Q: The target is the ribonuclease VapC from unclassified Betaproteobacteria: MAFVLDASVAVGWVVSRQATAYSRGIRLRARREPYHAPALWRLEVVNAMRSLERRRAIAADAAEAAVDILDRMQPVFHEDPIPFAELLVLARKFDLSAYDANYLALALELRLPIACDDGPLRSVLSRAGVKLA

The starting nanobody, numbered sequentially, is: QVQLQESGGGLVQAGGSLRLSCAASGSADILYPVTWYRQAPGKQREWVATMRSINLFLYASSVEGRFTLSRDNAKNTVYLQMNSLKPEDTAVYYCNLSGRPGQYWGQGTQVTVSS

The predicted pose of the binder on its target:
């Protein structure tokens, strides 16, 4: 009934070149179900827009509009209590970035599935005991 | 209301073993994540080990291979088996249930490893 939302999925809701069939399906669920994210999600969204701007893949006004839309669709945010050293060990164990490990830790704590696109995080969900949303 | 109680500390010679227990009482929930920390006098608290889920156990590099987490679900208790103890392991050990709406801590159990 609820899920942890990876920022890249939400970027697919507001940047058409980043949309997938998966991200569109998760958007429909997000209208009816609670979704959760680590506090860093806000920074990840802004960073995604800046990265697209620096590559000239999005115009400044489109990036501003995208951020405004996502700001109105706020997840339930969580302060991550995981110790720094534990986060490093978790990231190493699954060969993940610290950002992906942070999502994994949150989903394990909340006992929720993760909505994430293809990539390193999705590839380890089964082994980590976390379901794909 | 969840309450945590650590036990099993004591004085042991280097190379010895101890088993610490973290027992939870109160509301019926699955006991994880359960995190062990330790704090030696004059030092910052440091992370030791976490049972992040029923199948996911994580250890600090300083204790990996020597310490082992386990759980008895019937007793709602998590154990930290500490083998090959070193004087550097001397500390008060705390268990923590990281949760909502806050964290739950035990009172701590002293582990002293003599040379």
């Amino acid at each position: 009934m609820a899920f942890v939302l990876d920022a890249s999925v939400a970027v697919g809701w507001v940047v058409s070149r980043q949309a997938t069939a998966y991200s569109r399906g998760i958007r429909l669920r997000a209208r009816r179900e609670p979704y959760h994210a680590p506090a860093l999600w806000r920074l990840e969204v802004v960073n995604a827009m800046r990265s697209l701007e620096r590559r000239r893949a999005i115009a400044a006004d489109a990036a501003e509009a995208a951020v405004d839309i996502l700001d109105r669709m706020q997840p339930v945010f969580h302060e991550d209590p995981i110790p720094f050293a534990e986060l490093l060990v978790l990231a190493r164990k699954f060969d993940l970035s610290a950002y992906d490990a942070n999502y994994l830790a949150l989903a394990l704590e909340l006992r929720l599935p993760i909505a994430c696109d293809d990539g390193p995080l999705r590839s380890v969900l089964s082994r980590a005991g976390v379901k794909l949303a | 209301q969840v309450q945590l109680q650590e036990s099993g500390g004591g004085l042991v010679q280097a190379g010895g073993s101890l088993r610490l227990s973290c027992a939870a009482s109160g509301s019926a929930d699955i006991l994880y994540p359960v995190t062990w920390y330790r704090q030696a006098p004059g030092k910052q608290r440091e992370w030791v080990a976490t049972m992040r889920s029923i199948n996911l156990f994580l250890y600090a590099s300083s204790v990996e291979g020597r310490f082992t987490l386990s759980r008895d679900n019937a007793k709602n208790t998590v154990y930290l088996q500490m083998n090959s103890l070193k004087p550097e392991d001397t500390a008060v050990y705390y268990c923590n249930l990281s949760g909502r709406p806050g964290q739950y801590w035990g009172q701590g159990t002293q582990v002293t490893v003599s040379s």

A: All structures and outcomes here are predictions, with no experiment behind them.

Q: What comes of changing the nanobody's tyrosine 32 to valine and serine 98 to arginine?

A: Computed binding is about level, so the start remains the current lead. In CDR3, Ser98 only grazes the target's Glu109, whereas arginine forms salt bridges with it and Asp80. Either side chain at CDR1 position 32 just brushes the target's Arg111.

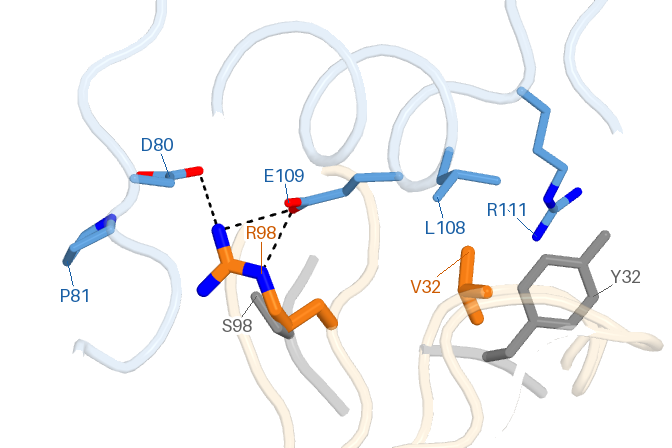
Serine 98 to arginine and tyrosine 32 to valine near the target's Asp80, Glu109 and Arg111, with old side chains gray, new ones orange and target residues blue. Each close-up shows one of several predicted models, with close polar atoms joined by dashes; a bond that most other predictions lack is treated as absent in the text.

Q: And serine 98 to arginine alone?

A: This mutant is predicted to bind better and becomes the current lead. Arg98 pairs with the target's Glu109, rests against Asp80 and hydrogen-bonds to the Pro81 backbone. A long, positive side chain seems to suit this acidic patch, and the valine apparently cancelled its benefit.

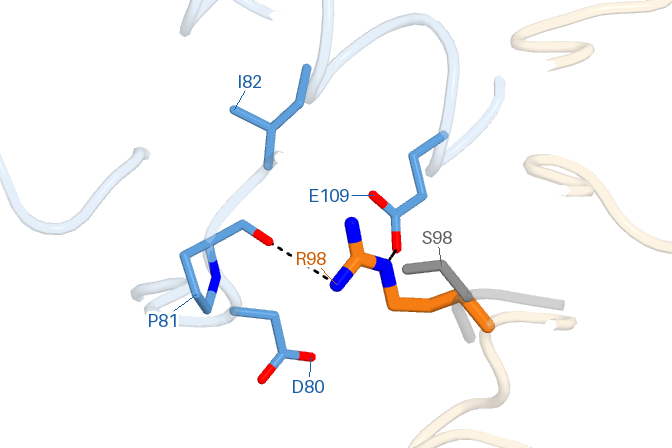
Serine 98 to arginine beside the target's Asp80, Pro81 and Glu109.

Q: What about leucines 56 and 58 to aspartate, with tyrosine 59 to phenylalanine?

A: The mutant comes out far behind in the prediction. These CDR2 leucines cover the target's Glu86, Val89, Leu90, Lys93 and Phe94, while Tyr59 hardly reaches Val89. No reliable binding arrangement emerges afterwards. Negative charge on a largely greasy helical surface is the likely problem, though no change is isolated.

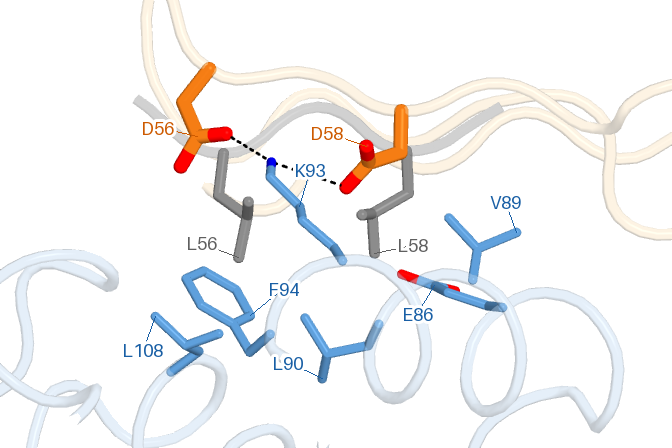
Leucines 56 and 58 to aspartate by the target's Val89, Leu90 and Phe94.

Q: Isoleucine 54 to glycine?

A: Computed binding goes down sharply. Neither residue holds a steady contact from this CDR2 position. The nanobody's Arg52 loses a salt bridge to the target's Glu109, and Arg98 its bond to Pro81, although Arg52 and Ser53 gain hydrogen bonds to the target's backbone. Glycine may let this version of the loop rearrange.

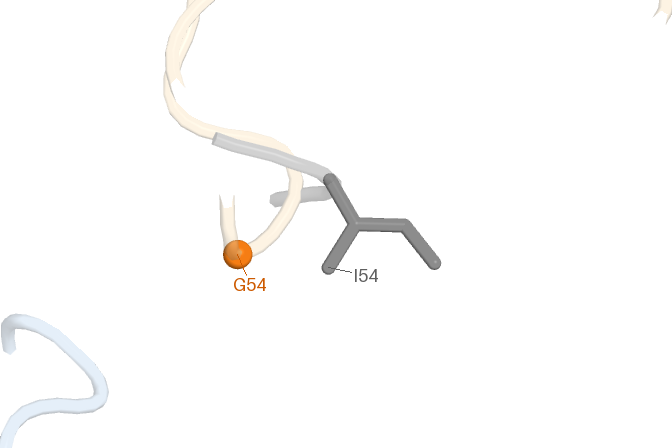
Isoleucine 54 to glycine, with no target residue close enough to show.

Q: How do leucine 31 to asparagine, proline 33 to threonine and arginine 52 to tyrosine fare together?

A: They come out ahead in the prediction, and all enter the current lead. In CDR2, Tyr52 gives up arginine's salt bridges to the target's Glu86 and Glu109, instead hydrogen-bonding to Glu86 and lying against Leu108 and Glu109. The nanobody's Arg98 and framework Trp47 also gain bonds to that Glu86. In CDR1, Thr33 touches the target more lightly than proline, and position 31 stays peripheral. Tyrosine's ring and hydroxyl plausibly fit this mixed surface, but the credit is shared.

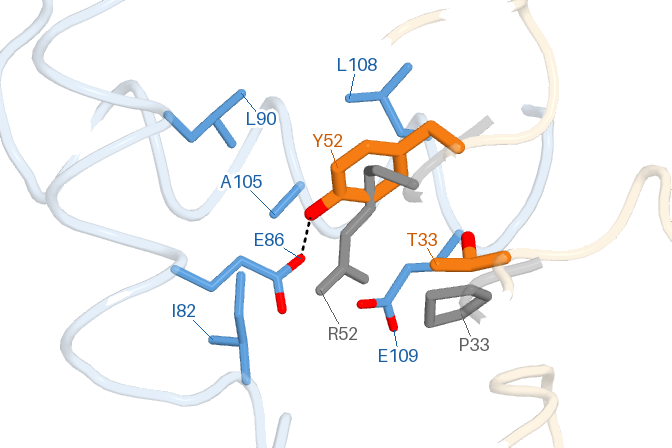
Arginine 52 to tyrosine and proline 33 to threonine near the target's Glu86, Leu108 and Glu109.

Q: Threonine 50 to asparagine, with arginine 100 to leucine?

A: That mutant is inferior by the score. Asn50 in CDR2 preserves threonine's hydrogen bond to the target's Glu86, but the nanobody's Trp47 loses its own. In CDR3, Leu100 drops arginine's contact with the target's Leu110, while the Gly99 backbone gains a bond to Glu109. Either change could be responsible.

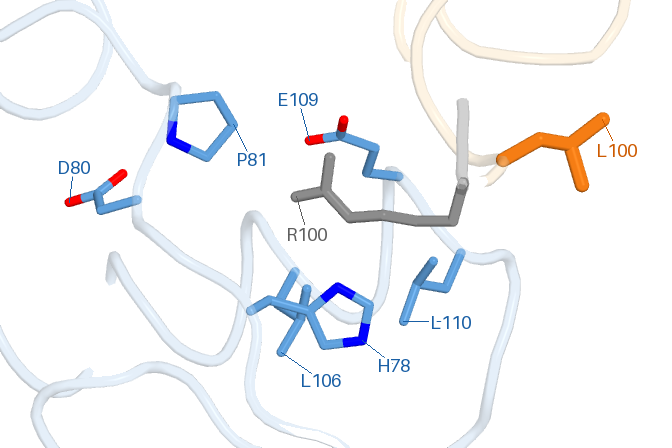
Arginine 100 to leucine near the target's Asp80, Glu109 and Leu110.

Q: Phenylalanine 57 to glutamine and glycine 99 to glutamine?

A: Computed binding goes up, making this the current lead. Neither position, in CDR2 and CDR3 respectively, touches the target steadily before or after. The nanobody's Arg100 newly meets the target's Leu106, so Gln99 may help position its neighbour, but the contacts explain little.

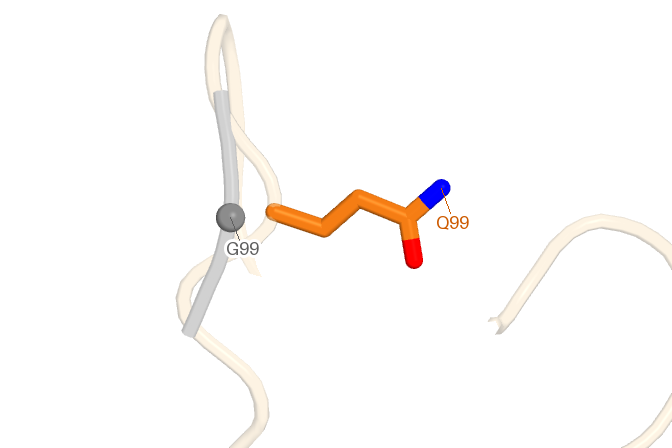
Glycine 99 to glutamine, with no target residue within drawing range.

Q: What about serine 53 to proline, leucine 58 to isoleucine and arginine 100 to isoleucine?

A: The mutant is predicted to bind worse. Arg100 lies along the target's His78, Leu106 and Leu110 and forms salt bridges with Asp80 and Glu109; isoleucine retains only Leu110. Pro53 picks up the target's Arg111 and Ile58 adds Glu86. Lost reach and charge at position 100 probably outweigh those gains.

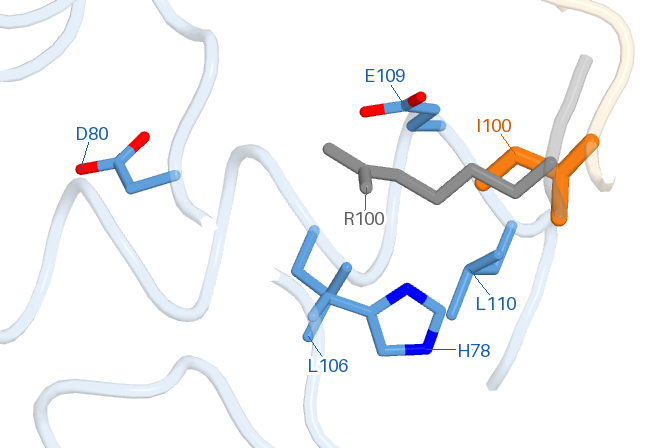
Arginine 100 to isoleucine among the target's His78, Asp80, Leu106, Glu109 and Leu110.

Q: Serine 53 to proline, with isoleucine 54 to glycine?

A: The prediction is essentially a tie, so the current lead stays. Unlike serine, Pro53 leans on the target's Glu109 and Arg111, while the nanobody's Thr33 and Arg98 lose packing against that glutamate. Position 54 still makes no steady contact. Glycine's earlier cost evidently depends on context; rigid proline or the intervening changes may offset it.

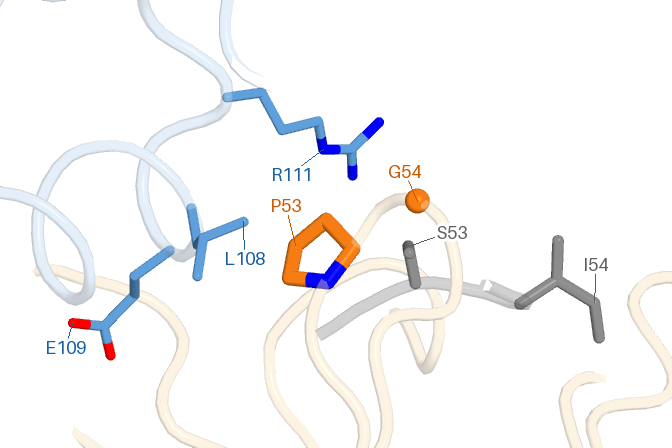
Serine 53 to proline and isoleucine 54 to glycine near the target's Glu109 and Arg111.

Q: Aspartate 29 to glycine?

A: It comes out behind in the prediction. Asp29 in CDR1 skims the target's Arg111, and glycine loses that touch. The nanobody's Tyr32 also leaves Arg111, and Thr33 and Arg98 lose packing on Glu109, though Ile54 gains contacts. Aspartate may steady the loop or attract the target's arginine.

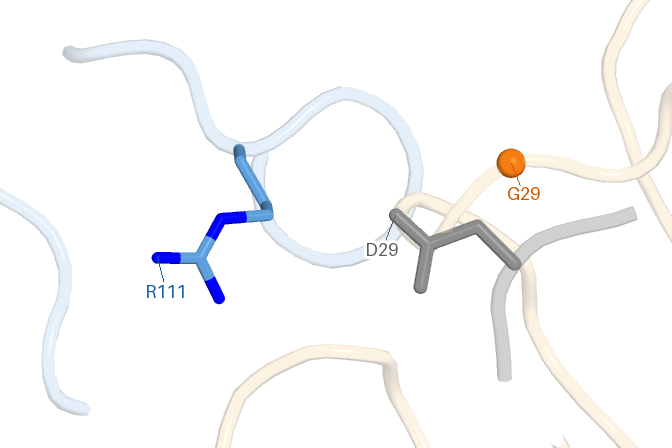
Aspartate 29 to glycine near the target's Arg111.

Q: Threonine 50 to serine, tyrosine 52 to histidine and arginine 98 to proline?

A: This mutant is predicted to bind much worse. The smaller Ser50 and His52 still hydrogen-bond to the target's Glu86, but neither nestles against it, and histidine also loses Ala105 and Glu109. Pro98 cannot form arginine's salt bridges, and the nanobody's Arg100 loses its pairing with the target's Asp80. Hydrogen bonds alone seem insufficient here.

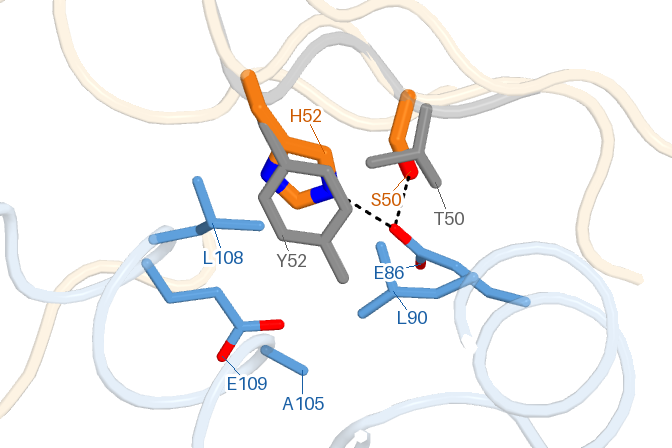
Tyrosine 52 to histidine and threonine 50 to serine by the target's Glu86, Ala105 and Leu108.

Q: Asparagine 55 to glycine, with leucine 58 to isoleucine?

A: Computed binding goes down. Ile58 keeps the target's Val89 and Leu90 and adds Lys93, while position 55 has no steady contact either way. Its CDR2 neighbours Ser53 and Ile54 gain contacts, but Thr33 loses the target's Glu109 and Arg100 loses Leu106, suggesting a shifted fit.

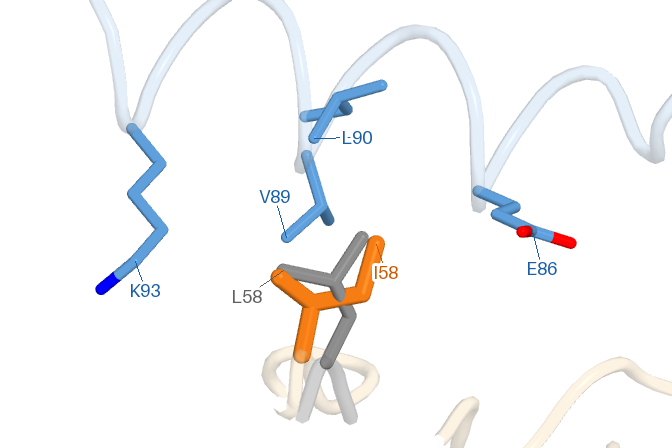
Leucine 58 to isoleucine facing the target's Val89, Leu90 and Lys93.

Q: And leucine 58 to isoleucine by itself?

A: The mutant is on a par by the score and is not kept. Both side chains cover the target's Val89 and Leu90, and the nanobody's Tyr52 now touches Leu90 too. Either hydrophobic shape seems acceptable, which points to Gly55 as the previous mutant's liability.

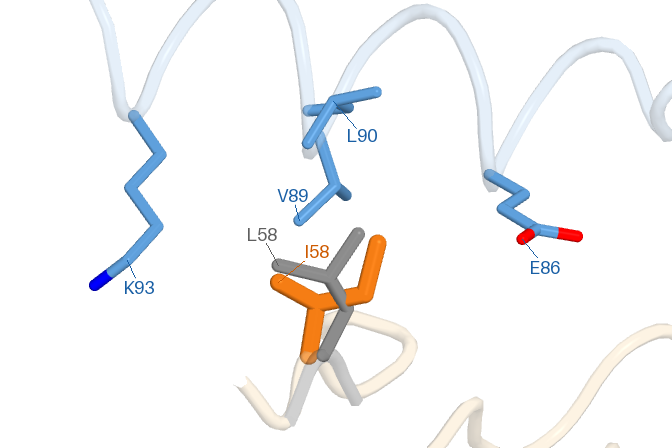
Leucine 58 to isoleucine beside the target's Val89 and Leu90.

Q: Isoleucine 30 to aspartate, again with leucine 58 to isoleucine?

A: Predicted binding hardly moves, and the current lead stands. Ile58 keeps the same partners, and CDR1 position 30 stays off the target. The nanobody's Asn31 and Tyr52 gain backbone hydrogen bonds to the target's Arg111, while Tyr32 loses that residue and Arg100 its salt bridge to Asp80. These shifts may cancel.

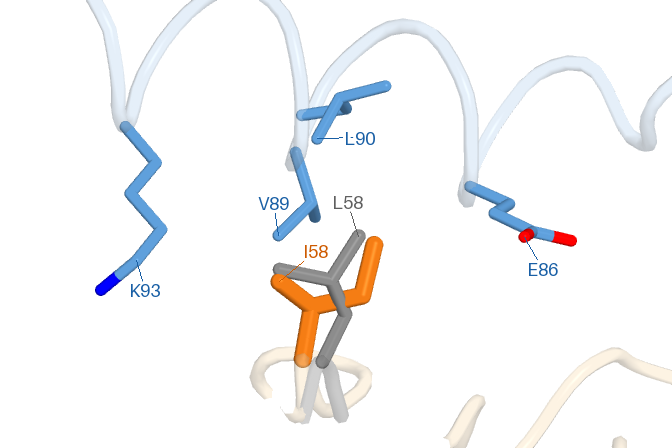
Leucine 58 to isoleucine near the target's Glu86, Val89 and Leu90.

Q: Threonine 35 to leucine and arginine 98 to asparagine?

A: The pair is inferior by the score. Position 35 in CDR1 only grazes the target's Glu86 in both forms. Asn98 hydrogen-bonds to the target's Glu109 but forfeits arginine's salt bridges to it and Glu86. Losing the charge is the likelier cause.

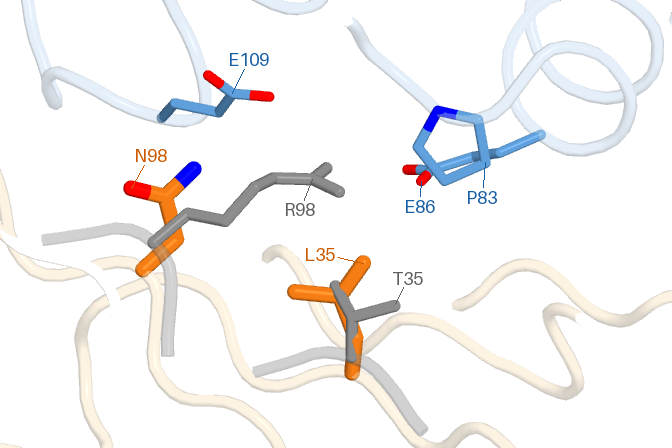
Arginine 98 to asparagine and threonine 35 to leucine near the target's Glu86 and Glu109.

Q: Threonine 50 to tyrosine?

A: Computed binding goes down steeply. Threonine sits snugly against the target's Glu86 and hydrogen-bonds to it, whereas the tyrosine mutant yields no trustworthy complex. The ring is probably too bulky for this spot.

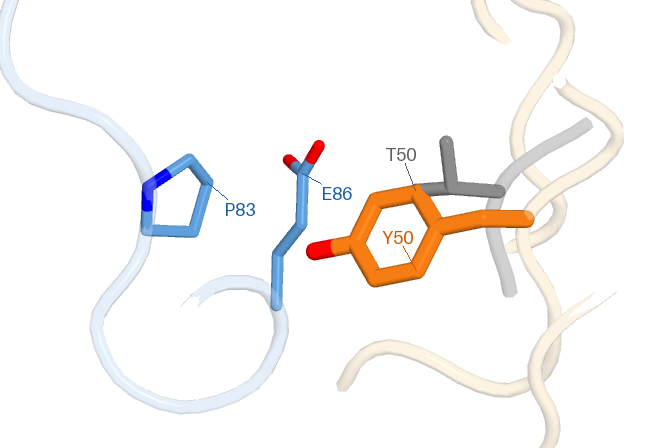
Threonine 50 to tyrosine near the target's Pro83 and Glu86.

Q: Which design is best overall?

A: The current lead, carrying Asn31, Thr33, Tyr52, Gln57, Arg98 and Gln99, is predicted to bind far better than the start, with a confidently modelled interface: QVQLQESGGGLVQAGGSLRLSCAASGSADINYTVTWYRQAPGKQREWVATMYSINLQLYASSVEGRFTLSRDNAKNTVYLQMNSLKPEDTAVYYCNLRQRPGQYWGQGTQVTVSS

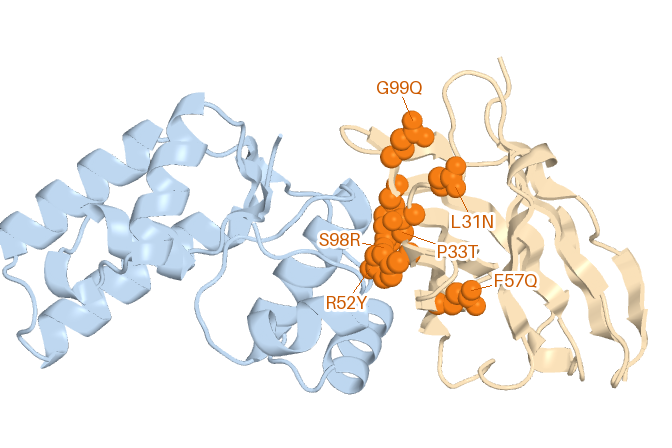
The final complex, with the target pale blue, the nanobody pale orange and changed side chains as orange spheres.

Q: What does this target want from a binder?

A: The predictions favor arginines at nanobody positions 98 and 100, facing the target's acidic Asp80, Glu86 and Glu109. They also favor compact Thr50 and aromatic Tyr52, both hydrogen-bonding to that Glu86.

Hydrophobic contacts complete the modelled interface. The nanobody's Leu56 and leucine or isoleucine at 58 cover the target's Val89, Leu90 and Phe94. Framework Tyr37 and Trp47 meet the target's Pro83, and CDR1's Tyr32 lies against its Arg111.

On the nanobody, the predictions argue against negative charge at 56 and 58, bulk at 50 and uncharged replacements at 98 or 100, though several of these appear only in combination. Glycine at 29, 54 or 55 is also risky, even where the original side chain makes little contact.